Target, an OmpA-like domain-containing protein from Betaproteobacteria: MERQRKELEAATRGTGITVSRTPDNQLKLAIPTDVSFDTNSAYIKSQFRPVLNNFADSLKRYPQTHVVIIGHTDSTGGARINDPLSVRRANATRDYIFSRGVAGPRIQTEGRGAREPIASNDSAWGRSQNRRVEIYVAEQGR

Starting binder, a 114-residue nanobody (VHH): DVQLQESGGGLVQAGGSLRLSCAASGSISSLLSIGWWRQAPGKEREFVARIFRNGITTLADSVKGRFTISIDSAENTLALQMNRLKPEDTAVYYCFARRGGDYWGQGTQVTVSS

Co-folded model of the target and the binder:
């Protein structure tokens, strides 16, 4: 897991994407949607695709890993828009990774809309932090 | 419908431990995810921890390193082991499950005294 973390951190340097390790030794990628998707869309921006290619290659290099992709929004737009948008973004990310050769059963997706904020929705900066896709990577325990 | 029943709440001193349980009416393995949320008086409900069907867990930053979430397949229950409890952990803890829709338990009170 530490080797994979270092490889992914190097591949995402300067992109606005953060890579970290959770207390339970999973990898977490936090991906701002402003750099990954068009506004109110699940269309993956062209500059994000090389990052996803590198991530898919990492998953193929470490085939014993499982992935959860979670879409999040800020609080603007209401649940009727945000909930399906967060799901569609998580699914679009999964579908892209699948198209790069990662087996579908390894990948689970979920959308949480605005229900799991990590910063205040009262400021533009806080909303930009909440607009994100989170990816968790875990391996079967040693 | 998924029916969820929490247990294990109570009063504990700061620094202490509690273990919460959630019994589900159907097999937990059929759910997309199952986990815990909490709500303190006068505050919004907040995410605590969750397990996805593929075994991946997520935890809120505020509980990382102190709480552990697990499933007991033999008992068909979800557990939350809460260690090094702080007064800020005082809340009603709700079991939450997802299968198509969202399902909530009735909650169990956890009170941490200083």
């Amino acid at each position: 897991m530490e080797r994979q973390r270092k490889e992914l951190e190097a591949a995402t340097r300067g992109t606005g994407i953060t890579v970290s390790r959770t207390p339970d030794n999973q990898l977490k990628l936090a991906i701002p949607t402003d750099v990954s998707f068009d506004t109110n869309s699940a269309y993956i921006k062209s500059q994000f695709r090389p990052v996803l290619n590198n991530f898919a290659d990492s998953l193929k290099r470490y085939p014993q890993t499982h992935v959860v992709i979670i879409g999040h929004t800020d609080s603007t737009g209401g649940a009727r828009i945000n909930d399906p948008l967060s799901v569609r973004r998580a699914n679009a990310t999964r579908d892209y990774i699948f198209s790069r050769g990662v087996a579908g059963p390894r990948i689970q997706t979920e959308g949480r809309g605005a229900r799991e904020p990590i910063a205040s929705n009262d400021s533009a900066w806080g909303r930009s932090q909440n607009r994100r896709v989170e990816i968790y990577v875990a391996e079967q325990g040693r | 419908d998924v029916q969820l029943q929490e247990s294990g709440g109570g009063l504990v001193q700061a620094g202490g431990s509690l273990r919460l349980s959630c019994a589900a009416s159907g097999s937990i393995s059929s759910l997309l995810s199952i986990g815990w949320w909490r709500q303190a008086p006068g505050k919004e409900r907040e995410f605590v921890a969750r397990i996805f069907r593929n075994g991946i867990t997520t935890l809120a930053d505020s509980v990382k390193g102190r709480f552990t979430i697990s499933i007991d397949s033999a008992e068909n229950t979800l557990a939350l082991q809460m260690n090094r409890l702080k007064p800020e952990d005082t809340a009603v803890y709700y079991c939450f499950a997802r299968r198509g829709g969202d399902y909530w338990g009735q909650g169990t009170q956890v009170t941490v005294s200083s």

The site is a patch of the target's strands and neighboring loops. The binder's CDR2 lies across target V68, I70 and Y136, while charged target residues nearby include D24, E110, R112 and E116. Numbering runs sequentially along each chain, with no antibody scheme. All structures here are computed, so every effect on binding is a prediction and not a measurement.

The first design combines R50M and N54G in CDR2. Binder R50 forms a salt bridge with target E116 while lying near the like-charged target R112, and binder N54 hydrogen bonds to the backbone of target V67. Predicted binding is much weaker than for the starting nanobody, and no reliable pose emerges. Neither methionine nor glycine can supply the polar side-chain contact it replaces, so either loss could be responsible.

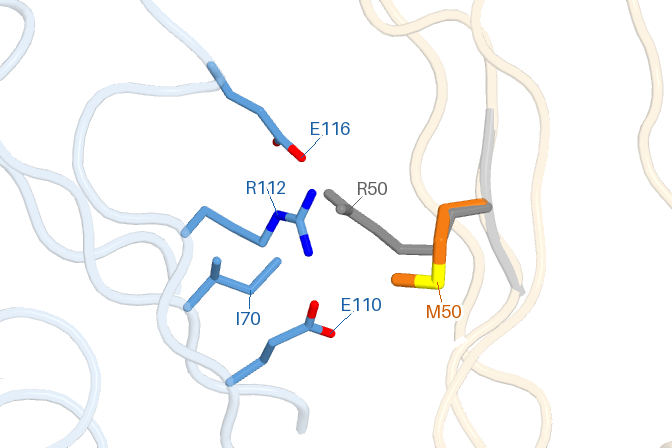
R50M laid onto the earlier pose near target I70, E110, R112 and E116, with the old side chain gray, the new one orange and target residues blue. Only one of the repeated predictions is pictured each time, with dashes for its possible hydrogen bonds; a bond that most other predictions lack is treated as absent in the text.

Next come T58A and D102N. Binder T58 rests against target Y136, and D102 in CDR3 only grazes target R115. This design underperforms badly in silico, with no dependable placement on the target. Alanine offers less surface to the tyrosine ring, which seems the likelier cause, though the lost negative charge may also matter.

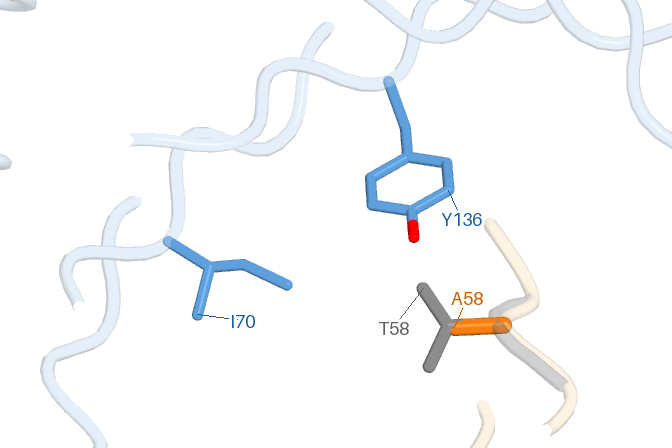
T58A superimposed on the earlier pose, with target I70 and Y136.

Another design pairs L32A in CDR1 with T57R in CDR2. Binder L32 hydrogen bonds through its backbone to target Q108. T57 hydrogen bonds to target D24 and Q26, and its backbone also bonds to Q26. The pair is predicted to boost binding and becomes the running best. Both backbone bonds survive, and R57 now packs against target D24. A long, positive side chain plausibly suits that acidic loop, but the gain belongs to the two mutations together.

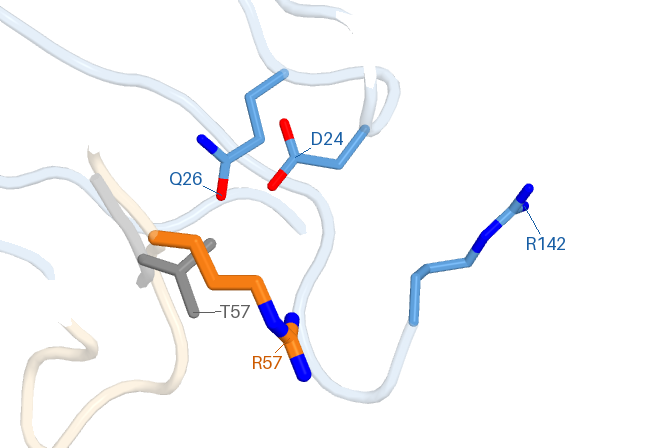
T57R beside target D24, Q26 and R142.

On that background, A32G is tried with R53F. Binder A32 holds the backbone bond to target Q108, a residue that binder R53 only brushes. The design comes out far behind in the prediction and has no convincing pose. Glycine may loosen CDR1, or phenylalanine may fit poorly beside a polar glutamine; the contacts alone don't settle it.

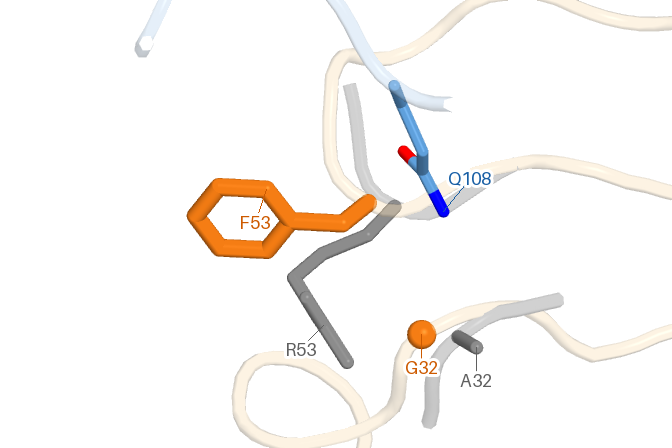
A32G and R53F with target Q108.

F52E changes just the binder ring that lies on target V68, I70, Q108 and E110. It is expected to reduce affinity sharply, and the complex can no longer be modeled with confidence. The likely problem is that glutamate removes a broad nonpolar surface and puts a negative charge against hydrophobic residues and target E110.

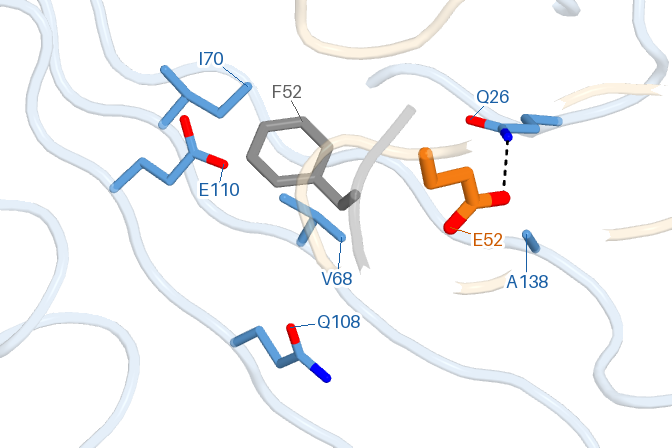
F52E among target Q26, V68, I70, Q108, E110 and A138.

R50Y with T58A alters the binder's salt bridge to target E116 and its packing on target Y136. Predicted binding is far weaker, with no trustworthy pose. Tyrosine is large but cannot pair charges with a glutamate. Both positions have already featured in large losses, always with a second mutation, so their separate costs remain unknown.

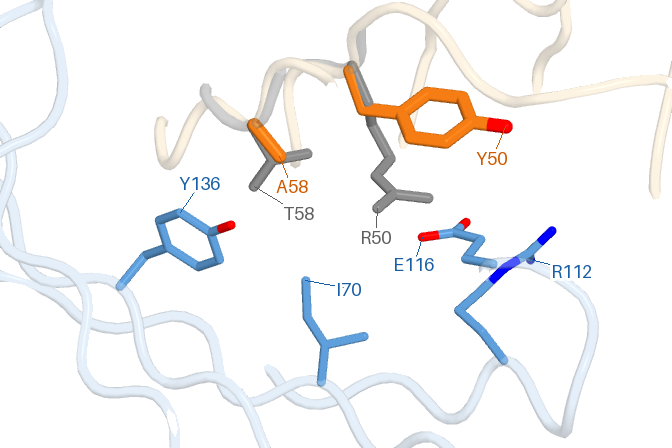
R50Y and T58A laid onto the earlier pose, near target I70, R112, E116 and Y136.

The next design carries N54E and R57M. In the running best, binder N54 packs on target H66 and bonds to the backbone of target V67, while R57 lies against target D24 and keeps its backbone bond to target Q26. The combination is predicted to diminish binding greatly, and its placement is uncertain. Glutamate cannot donate a side-chain hydrogen bond as asparagine can, and methionine removes the positive charge near target D24. Either could contribute.

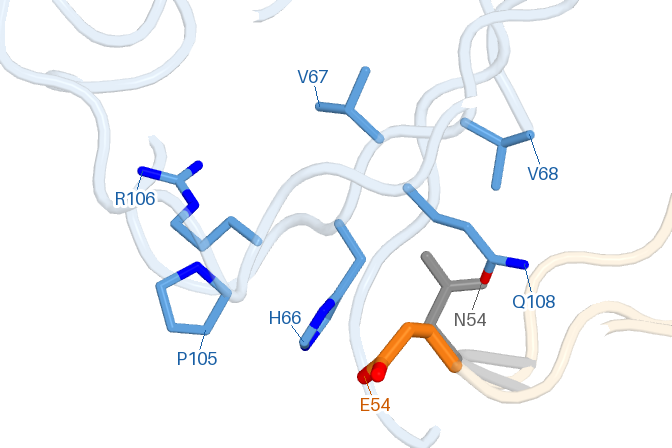
N54E with target H66, V67, V68, P105, R106 and Q108.

A32L restores the leucine where the binder backbone meets target Q108, and T58R replaces the threonine on target Y136. Together they underperform the running best in silico. L32 keeps the backbone bond. R58 packs on and hydrogen bonds to target Y136 and forms salt bridges with target E116 and E134, while binder D102 gains one with target R112. However, R58 also approaches the positive target R132, and binder F52 loses its packing on target E110. Those costs, or the leucine, may outweigh the attractive new ion pairs.

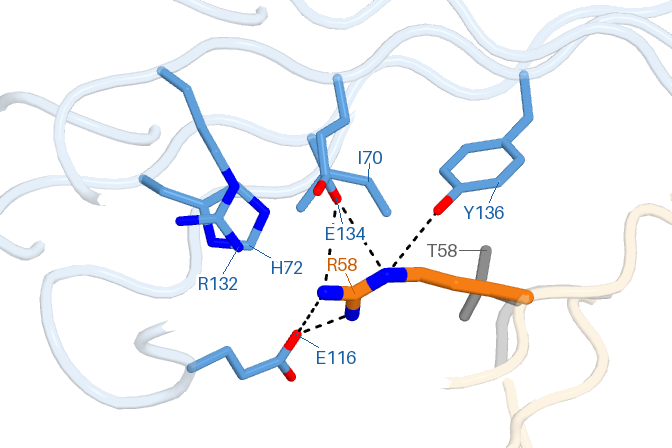
T58R among target I70, H72, E116, R132, E134 and Y136.

S33N is a single mutation in CDR1, where the binder's serine makes only marginal contact with target E110. The design falls far behind in the prediction and yields no reliable pose. So light a contact does not explain so large a loss. Perhaps asparagine's geometry fits poorly here or disturbs the loop.

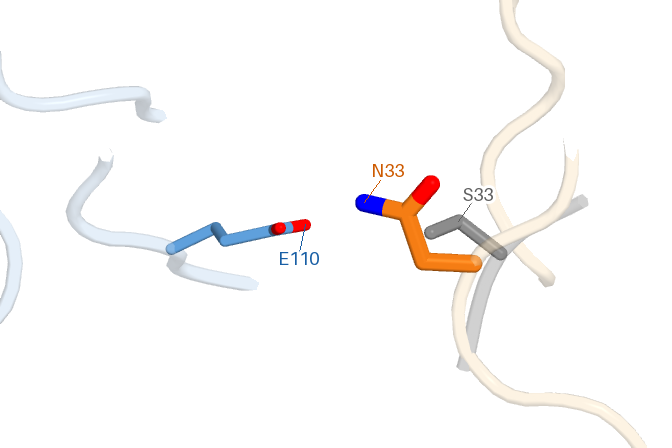
S33N superimposed on the earlier pose beside target E110.

I56G removes the binder side chain that nestles among target V67, V68, Y136 and A138. Predicted binding is much weaker, without a credible binding mode. Glycine presumably leaves this largely hydrophobic surface uncovered and makes CDR2 more flexible as well.

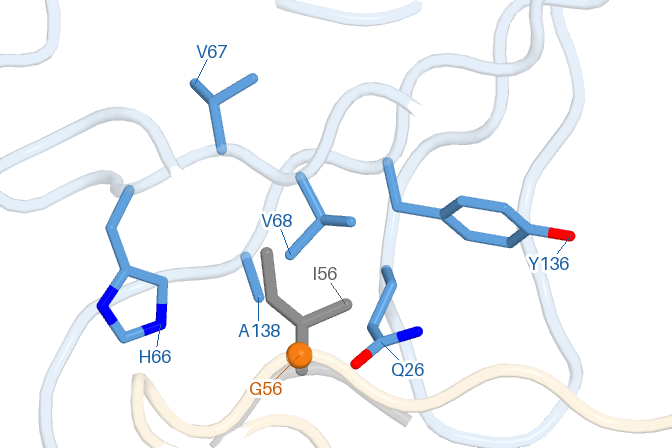
I56G laid onto the earlier pose, with target Q26, H66, V67, V68, Y136 and A138.

S33K and R50S then change the binder serine at the edge of target E110 and the arginine paired with target E116. The design is expected to reduce affinity severely, and no pose is well supported. Lysine might in principle pair with target E110, but serine cannot replace the salt bridge at position 50. A poor fit at position 33 could also be involved.

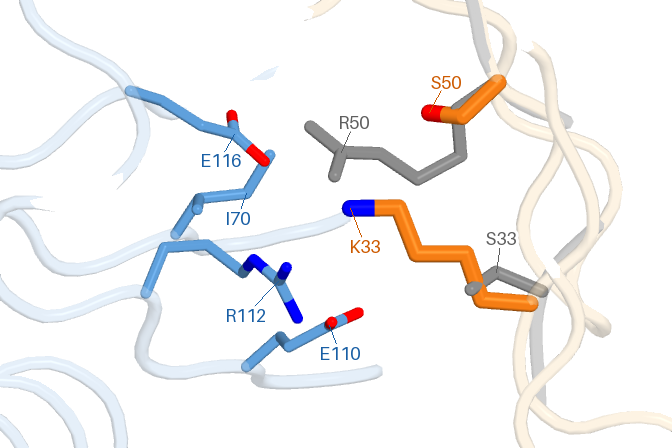
R50S and S33K placed on the earlier pose near target I70, E110, R112 and E116.

L59K in CDR2 is combined with F96Y in CDR3. In the running best, binder L59 hardly reaches target D24, and F96 has similarly faint contact with target R112. This design comes out ahead in the prediction, and both mutations are carried forward. K59 forms a salt bridge with target D24, and the Y96 hydroxyl offers a hydrogen bond partner to target R112. Binder R98 also gains packing on target E110, and binder K64 is no longer close to the like-charged target K28. Matching nearby charges with polar groups probably helps, although neither mutation is tested alone.

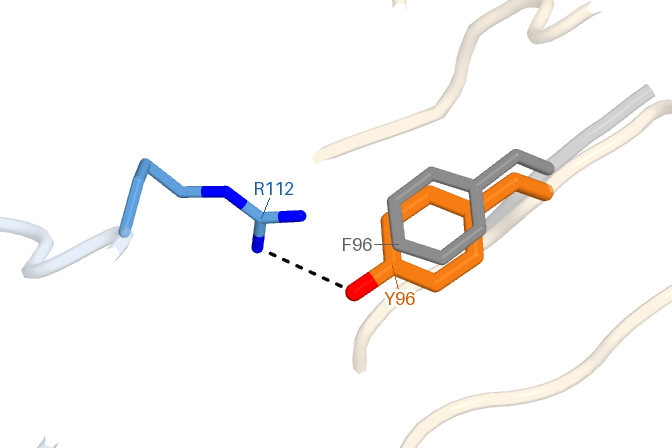
F96Y beside target R112.

R57T and R98Y replace a pair of binder arginines. R57 lies against target D24, and R98 packs on and forms a salt bridge with target E110, close to target R112. Predicted binding is weaker than for the running best. T57 hydrogen bonds to target D24 and retains the backbone bond to target Q26, while Y98 keeps the packing on target E110 but loses the salt bridge. Easing the repulsion from target R112 apparently does not make up for removing positive charges beside acidic residues.

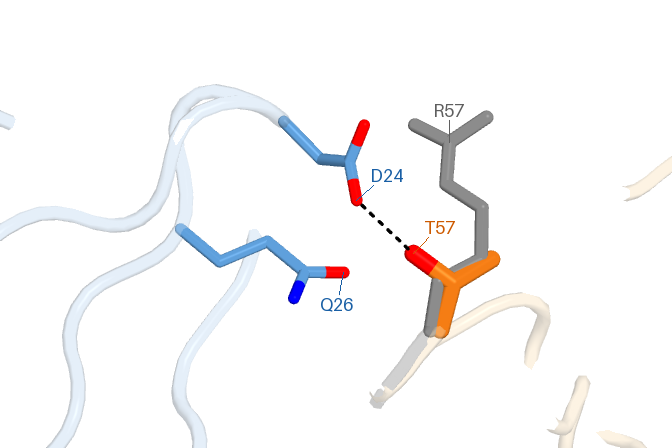
R57T with target D24 and Q26.

A32R and R53D both act near target Q108, which bonds to the backbone of binder A32 and is lightly touched by binder R53. The design underperforms in silico. R32 now bonds to the backbone of target T109, and D53 bonds to target Q108. Elsewhere, binder F52 loses its packing on target Q108, binder N54 its bond to target V67, and binder W37 its contact with target R115. The new bonds seem to come at the price of shifting the established interface.

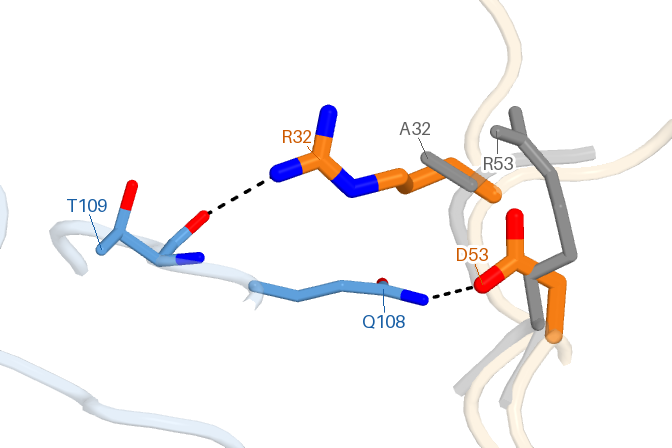
A32R and R53D near target Q108 and T109.

F52W enlarges the binder ring on target V68, I70, Q108 and E110, and Y96E replaces the tyrosine bonded to target R112. The pair is predicted to diminish binding substantially. Yet W52 touches the same residues as phenylalanine, and E96 forms a salt bridge with target R112, so the contacts don't explain the result. Tryptophan may be too bulky, or glutamate may be costly to bury.

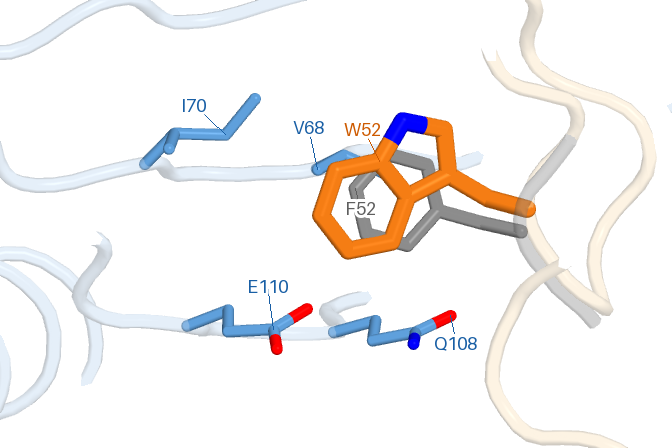
F52W against target V68, I70, Q108 and E110.

S33H puts a histidine in place of the binder serine that skims target E110. This design outperforms the running best by a wide margin in silico and takes its place. H33 both hydrogen bonds to and packs on target E110. Binder R98 gives up its packing on that glutamate, and binder R57 gains a bond to the backbone of target R142. Since asparagine alone and lysine with R50S both did poorly, the benefit probably comes from the ring's particular shape and bonding geometry, beyond mere size or polarity.

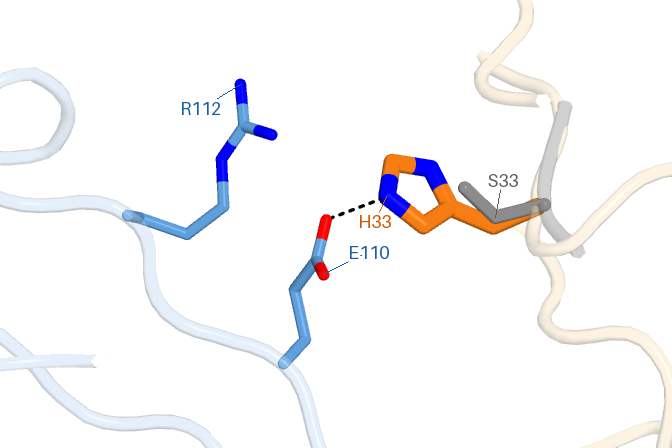
S33H with target E110 and R112.

A32L and R57T together undo an earlier pair of mutations. Binder A32 has its backbone bond to target Q108, while R57 packs on target D24 and bonds to target Q26 and the backbone of target R142. The reversion comes out behind in the prediction. The binder's backbone bonds persist and T57 hydrogen bonds to target D24, but the link to target R142 disappears. Arginine's reach may be the advantage, though a contribution from alanine cannot be excluded.

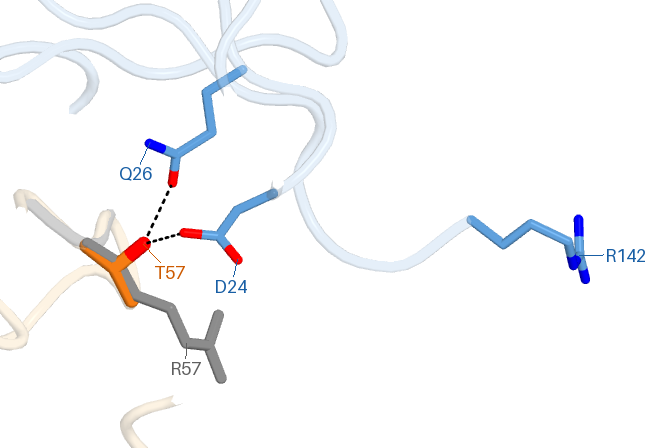
R57T near target D24, Q26 and R142.

F52H and Y96H place histidines where the binder's phenylalanine covers target V68, I70, Q108 and E110 and its tyrosine bonds to target R112. Predicted binding is far weaker. H52 packs only on target V68, and H96 makes no consistent contact with the target. The smaller, more polar ring probably covers the patch poorly at position 52 and lacks tyrosine's reach at position 96.

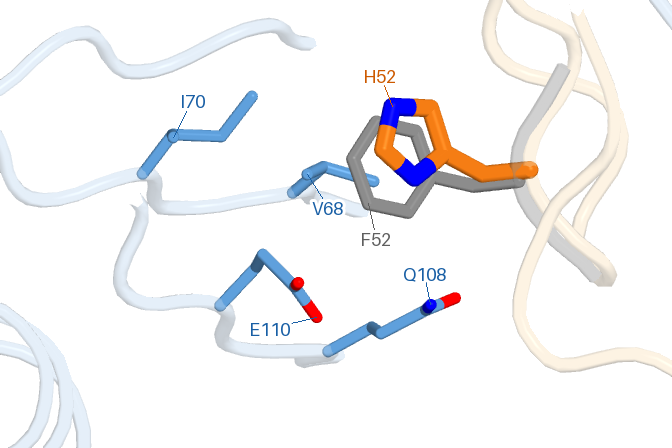
F52H with target V68, I70, Q108 and E110.

The best design overall carries L32A, S33H, T57R, L59K and F96Y. Its interface is modeled with confidence, and its predicted binding is much stronger than the starting nanobody's.

Final sequence: DVQLQESGGGLVQAGGSLRLSCAASGSISSLAHIGWWRQAPGKEREFVARIFRNGIRTKADSVKGRFTISIDSAENTLALQMNRLKPEDTAVYYCYARRGGDYWGQGTQVTVSS

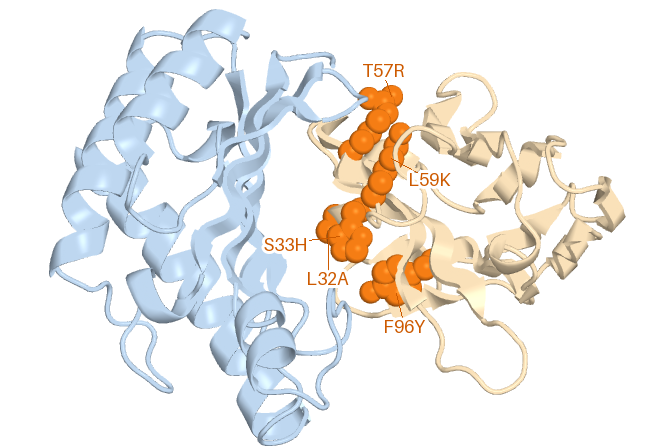
The whole final complex, with the target pale blue, the binder pale orange and side chains that differ from the start shown as orange spheres.

For this target, the predictions favor a hydrophobic center in the binder's CDR2, with phenylalanine at 52 on target V68 and I70, and isoleucine at 56 between target V68 and Y136. They also favor histidine at binder position 33 against target E110. These preferences have the clearest support, because each position was changed on its own.

Around that center, the evidence comes from paired mutations. The favored designs place positive side chains by the target's acidic residues: binder R50 at E116, binder R98 at E110, and binder R57 and K59 at D24. They keep binder N54 for the backbone of target V67, binder T58 on target Y136 and binder Y96 for target R112, with alanine at binder position 32, whose backbone bonds to target Q108.

The predictions argue against a negative charge at binder position 52, glycine at 56 and asparagine at 33, and more tentatively against other rings at 52 or the loss of R50. An added salt bridge or hydrogen bond is not enough by itself, and the favored designs gain theirs while leaving the CDR2 packing intact.